Client: The target is a bacterial antibiotic biosynthesis monooxygenase: MFVIAGTIAVDPSKRAQAVEPAAEMMRETRKEPGNLDYAFSLDMGEPGTIRVFEQWESQEALDLHFASPHMARFRETLGELGITGMNMQRYEIESVGPLF

My starting design is an 81-residue minibinder: QYKFSLPEFIKEAQAILDRAKKALERRKDLAGTETYQAVAENYEYLKEALEKSKKTGKPDPKIAFVASGAFPSNPKWLAAQ

Predicted starting complex, target first:
């Protein structure tokens, strides 16, 4: 089990155009076997920053995700929007539970 | 300035497709799901696009997006868009 988290930078003037494509990507990805969480969130303090959080059961689940048709559509949309940066990290997770 | 070489692009795209093929084979228990079937169909489409890219010497747009999305492994492909 692992987490992928980081940021995608977009021109703030094009941020609204990303909303529905990102929502579709979230809906389709959340249906994938082995996806445990998948979220795009607008950063409230940094205009043009999209926060990404993903949780995956296994590497096989992620490999299927990369070959999905909704991934291909979303990446084409990102190419049209002209993203200006991306910083993503992988975190290997031993356990997950409630904070309290 | 950042540029792709075509042989490096082909190698990275093939690696992504090879991992997807192995995952499909290992997770045949999921074959009854719509998502698995959609991935399997898209895999075949992307495989054909990669072979076309090798034959023509030009990256097919469909496979270029797959390779450019390999987290976080290669920012070179983002700069080429």
């Amino acid at each position: 089990m692992f987490v992928i988290a980081g940021t995608i930078a977009v021109d703030p003037s094009k941020r609204a155009q990303a909303v529905e494509p990102a929502a579709e990507m979230m809906r389709e990805t959340r249906k994938e076997p082995g996806n445990l969480d998948y979220a795009f969130s607008l950063d409230m303090g940094e205009p043009g920053t999209i926060r990404v959080f993903e949780q995956w059961e296994s590497q096989e689940a992620l490999d299927l995700h990369f070959a999905s048709p909704h991934m291909a559509r979303f990446r084409e949309t990102l190419g049209e929007l002209g993203i200006t940066g991306m910083n993503m990290q992988r975190y290997e997770i031993e356990s997950v539970g409630p904070l309290f | 300035q950042y540029k792709f070489s075509l042989p490096e692009f082909i190698k990275e795209a093939q690696a992504i497709l090879d991992r997807a093929k192995k995952a499909l084979e290992r997770r045949k228990d999921l074959a009854g799901t719509e998502t698995y079937q959609a991935v399997a169909e898209n895999y075949e489409y992307l495989k054909e696009a990669l072979e076309k890219s090798k034959k023509t010497g030009k990256p097919d747009p469909k496979i270029a997006f797959v390779a450019s999305g390999a987290f976080p492994s290669n920012p070179k492909w983002l700069a080429a868009q």

How does it sit?

Consultant: Its first two helices cover the target's E60 to P69 stretch, with binder A23, L24 and V39 around target L64, and binder R19 forming a salt bridge to target D63. Further along, binder F71 and P72 reach target M86 and M88. All structures and binding outcomes here are computed, and none has experimental support. Each mutant is compared with the reference, the best design so far.

Client: Take A80V, at a binder loop position with no steady target contact.

Consultant: It ranks lower, and no reliable pose emerges. The contacts don't explain why.

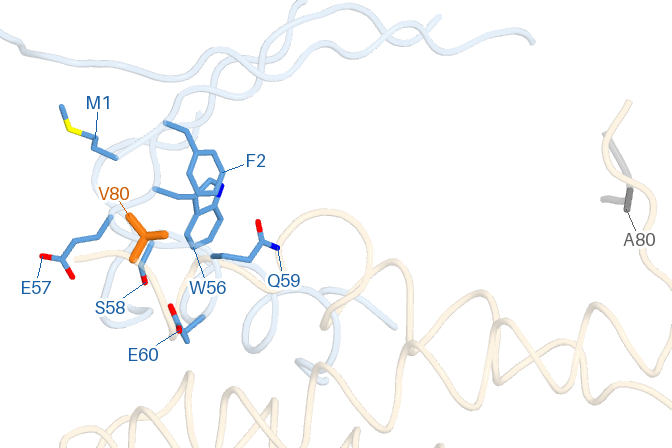
A80V near target W56 to E60, with the old side chain gray, the new one orange and target residues blue. Dashes in these pictures mark polar contacts in a single prediction; a bond that most other predictions lack is treated as absent in the text.

Client: What about P72E? That loop proline rests against target M88.

Consultant: Predicted binding is reduced, with no dependable pose. A charge may suit the methionine poorly, or the loop may need proline's rigidity.

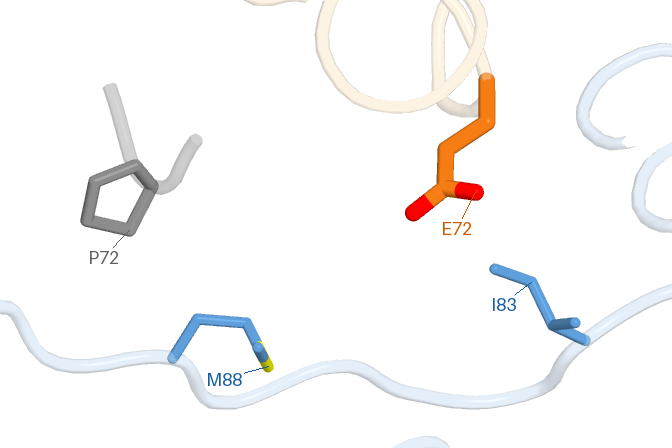
P72E with target I83 and M88.

Client: V39 in the binder's second helix contacts target L64, A67 and S68. What does V39A do?

Consultant: It underperforms in silico, leaving the placement uncertain. Alanine is probably too small to fill that space.

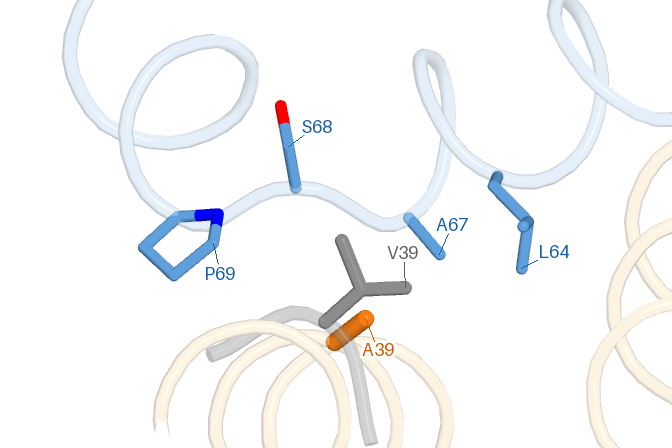
V39A with target L64, A67, S68 and P69.

Client: And V39E, at the same spot?

Consultant: It also ranks lower, without a convincing pose. Both replacements remove valine's branched hydrocarbon, which this largely nonpolar patch seems to need.

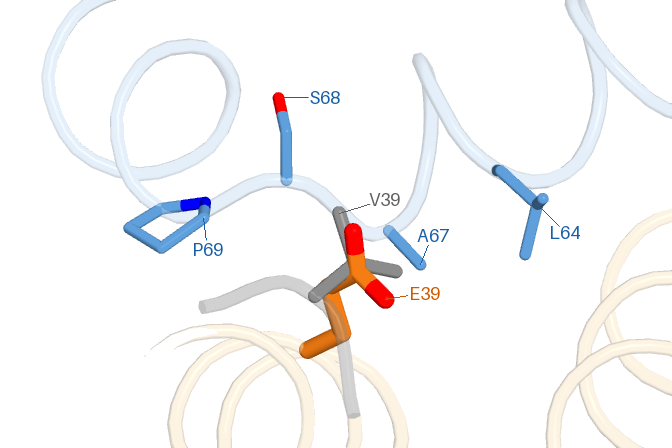
V39E with target L64, A67, S68 and P69.

Client: Consider L24A+R26S+L46R+F65L. On the target, L24 meets L64, R26 meets E60, L46 grazes A67, and F65 lies against R75 and E76.

Consultant: The mutant is inferior by the score and has no trustworthy pose. Trimming several contacting side chains could be responsible, but none can be singled out.

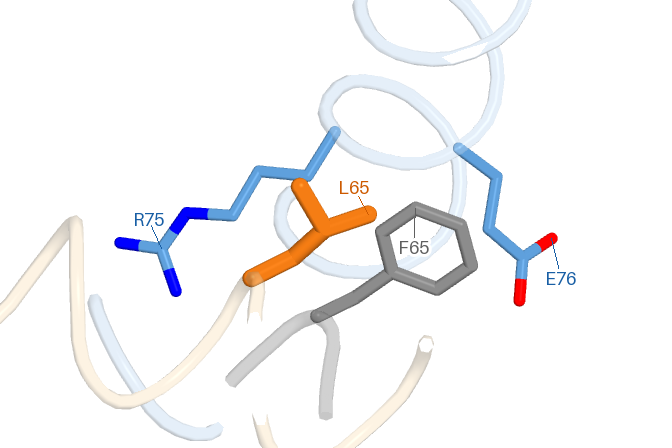
F65L with target R75 and E76.

Client: How does V66N fare? This third-helix valine only brushes target F66.

Consultant: Predicted binding is improved, so it becomes the reference. The pose shifts: N66 meets target G79, binder I16 gains target F66, and binder F65 loses target R75. The benefit may come from this repositioning more than from the asparagine's own contact.

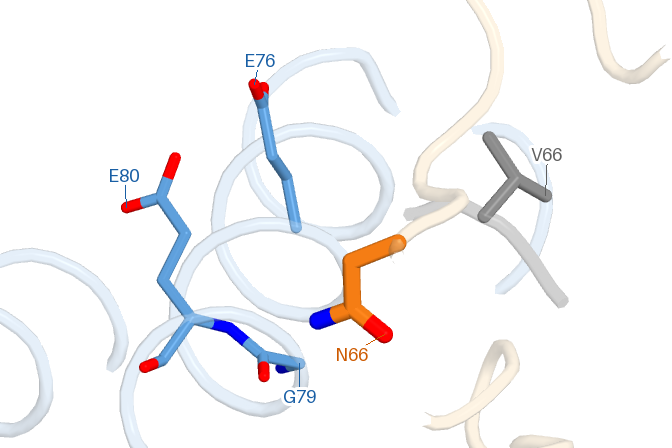
V66N with target E76, G79 and E80.

Client: P75 in the binder's fourth helix has no consistent contact. What of P75V?

Consultant: It ranks far lower, and the pose becomes unreliable. Contacts offer no explanation, though proline may help shape the binder there.

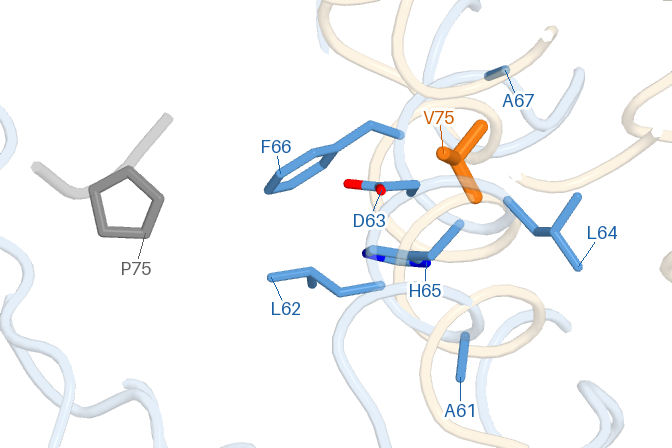
P75V with target A61 to A67.

Client: Take I16F+T33N+T35Y. I16 touches target F66 and A67, T33 skims target P33, and T35 sits against target E32 and P33.

Consultant: This outperforms the reference in silico, and all three are kept. F16 and N33 retain their predecessors' partners. Y35 adds contacts with target L64, S68 and H70, and hydrogen-bonds to target E32 and the backbone of L64 and H65. The pose shifts, and binder R27 reaches target L64. Tyrosine's reach plausibly helps, though this mutant doesn't isolate it.

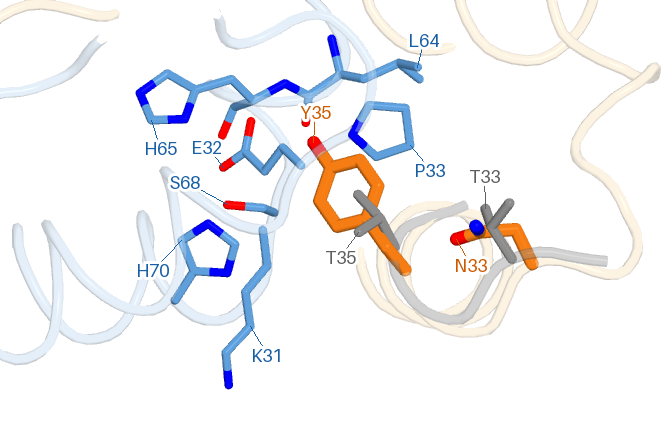
T35Y and T33N with target E32, P33, L64, H65, S68 and H70.

Client: What if Y35L replaces that tyrosine, with all those partners?

Consultant: Predicted binding is sharply reduced. The pose moves, and leucine touches only target E32. This suggests the site needs both the broad ring and its hydrogen-bonding hydroxyl.

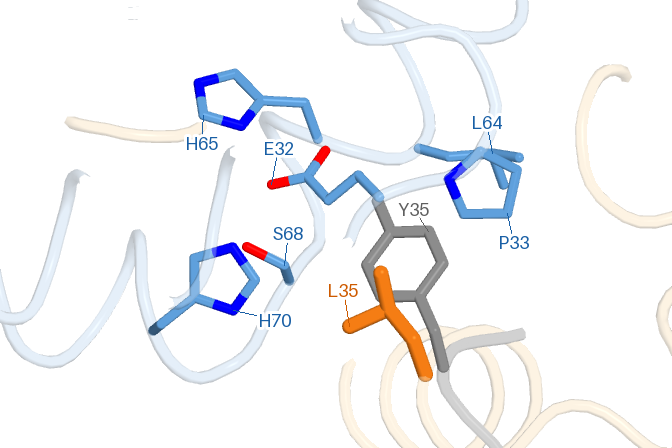
Y35L with target E32, P33, L64, H65, S68 and H70.

Client: The binder's own S68 has no lasting contact. How about S68A?

Consultant: It ranks about level, so the reference stays. Binder P72 picks up target M88, but alanine itself makes no steady contact, which fits a tolerant position.

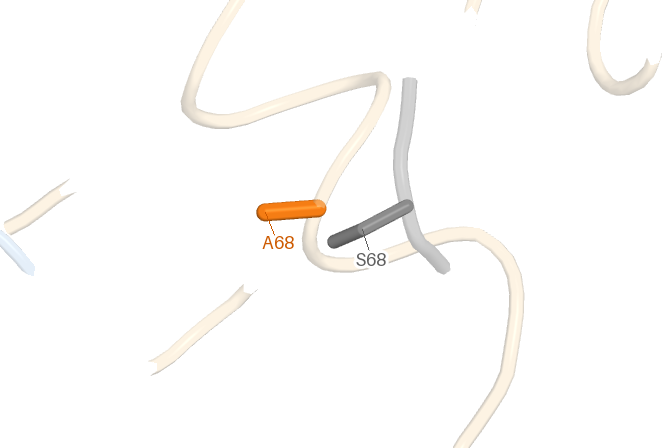
S68A, with no target residue close enough to draw.

Client: And R27N, where the first-helix arginine leans on target L64?

Consultant: That is inferior by the score. The pose shifts, and although binder F71 gains target F66, N27 only grazes target E60 and L64. Asparagine likely lacks the length to cover the leucine.

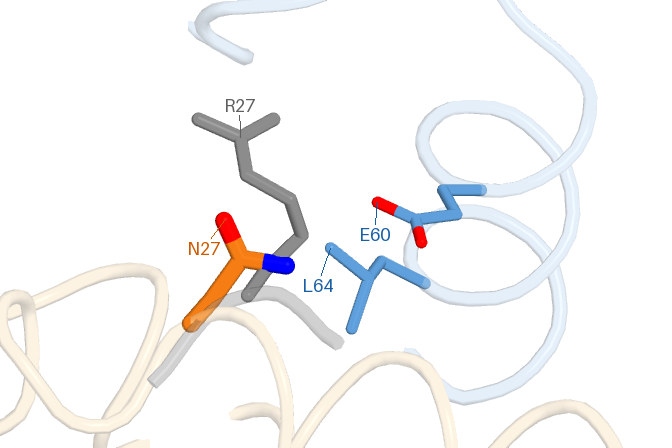
R27N with target E60 and L64.

Client: Binder A38 touches target P69. What does A38E do?

Consultant: Predicted binding is essentially unchanged, and it isn't adopted. Glutamate keeps that contact, presumably with its charge toward solvent.

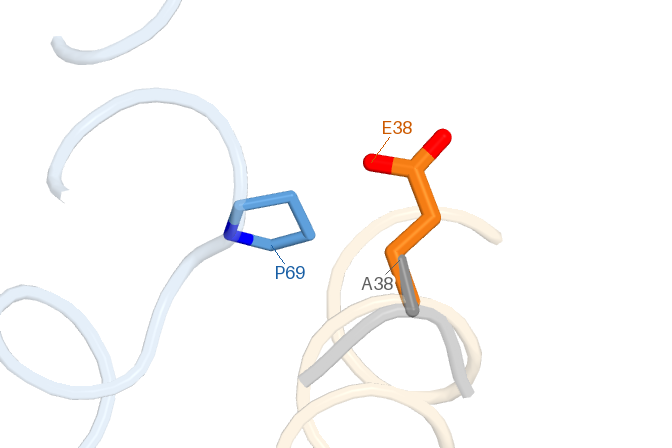
A38E with target P69.

Client: Consider A20V+F65A+S68A+A80V. A20 brushes target A67, F65 contacts target R75 and E76, and binder S68 and A80 have no steady partners.

Consultant: It is superior by the score and becomes the reference. V20 sits more fully against target A67, A65 meets target A72, A68 grazes target R75, and V80 still has no partner. Binder N66 now contacts target A67 and hydrogen-bonds to the backbone of target F66 and S68. A closer fit may explain the gain, but credit can't be divided. Alone, in earlier designs, S68A is neutral and A80V unfavorable, so context may matter.

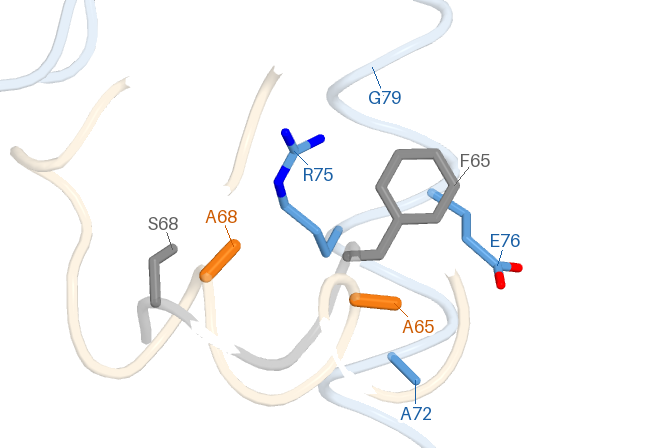
F65A and S68A with target A72, R75, E76 and G79.

Client: What about A70E? That loop alanine lies against target F66.

Consultant: It ranks higher and is carried forward. E70 hydrogen-bonds to target Y38 and H65 and contacts M71 and F74. Binder A65 and the G69 backbone engage target R75, and binder F71 gains target M88. These additions apparently outweigh the like charge of nearby target E54.

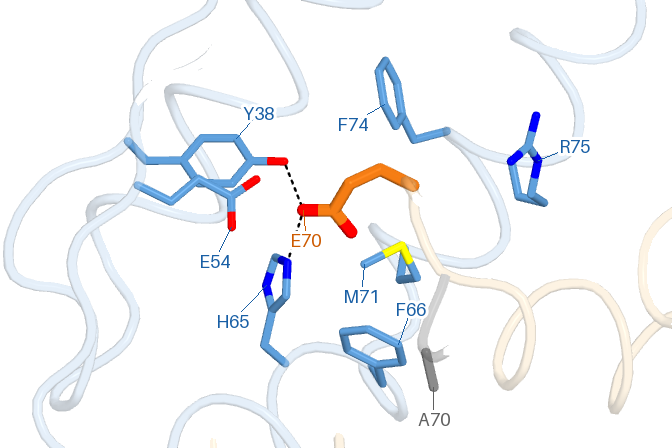
A70E with target Y38, E54, H65, F66, M71, F74 and R75.

Client: Take F16Y+L24Y+N33H+F71A. On the target, F16 contacts F66 and A67, L24 meets L64, N33 skims P33, and F71 nestles among I8, V52, M86 and M88.

Consultant: It underperforms badly in silico. Y16 hydrogen-bonds to target F66's backbone and H33 rests on target P33, but Y24 only grazes target L64 and A71 has no steady contact. Binder R27, V39 and A65 each lose a partner too. Emptying F71's hydrophobic pocket is a likely cause, though it isn't tested alone.

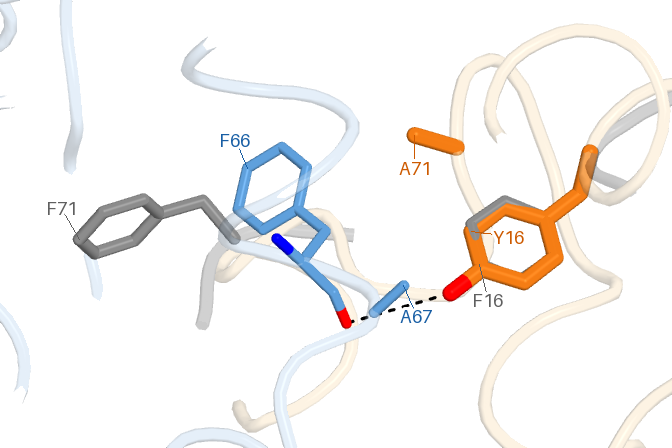
F71A and F16Y with target F66 and A67.

Client: And L78I, whose fourth-helix leucine lies against target R75?

Consultant: Predicted binding is reduced. I78 has no steady contact, binder A65 and G69 lose target R75, and binder E70 loses its bond to target Y38, although the R19 salt bridge to target D63 returns. Branching next to the backbone may disturb this whole region.

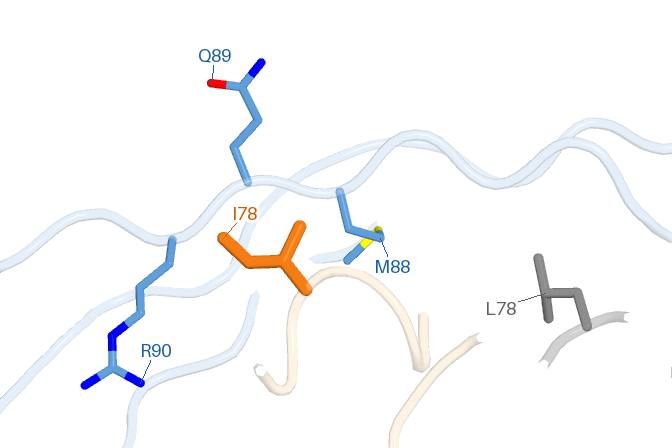
L78I with target M88, Q89 and R90.

Client: Which design is best overall?

Consultant: The one carrying I16F+A20V+T33N+T35Y+F65A+V66N+S68A+A70E+A80V. It ranks far higher than the start, with a confidently predicted interface: QYKFSLPEFIKEAQAFLDRVKKALERRKDLAGNEYYQAVAENYEYLKEALEKSKKTGKPDPKIAANAAGEFPSNPKWLAVQ

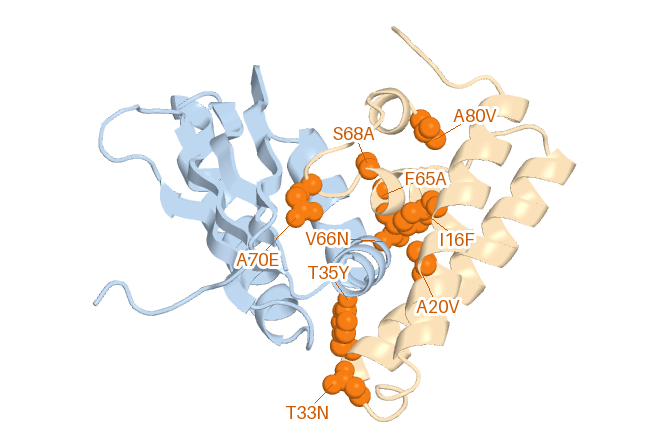
The final complex, with the target pale blue, the binder pale orange and changed side chains as orange spheres.

Client: So what does this target want from a binder?

Consultant: The predictions favor nonpolar cover for target L64, F66 and A67, supplied by binder F16, V20, A23, L24, V39 and the long stem of R27. They favor tyrosine at 35, linking target E32 to the L64 and H65 backbone, asparagine at 66 for backbone hydrogen bonds, and glutamate at 70 to reach target Y38 and H65. Binder F71 fills the hydrophobic pocket by target M86 and M88, while L78 rests against target R75.

They disfavor alanine or glutamate at 39, leucine at 35, asparagine at 27, isoleucine at 78 and the tested replacements of prolines 72 and 75. Shrinking F71 looks risky, while positions 38 and 68 appear more forgiving.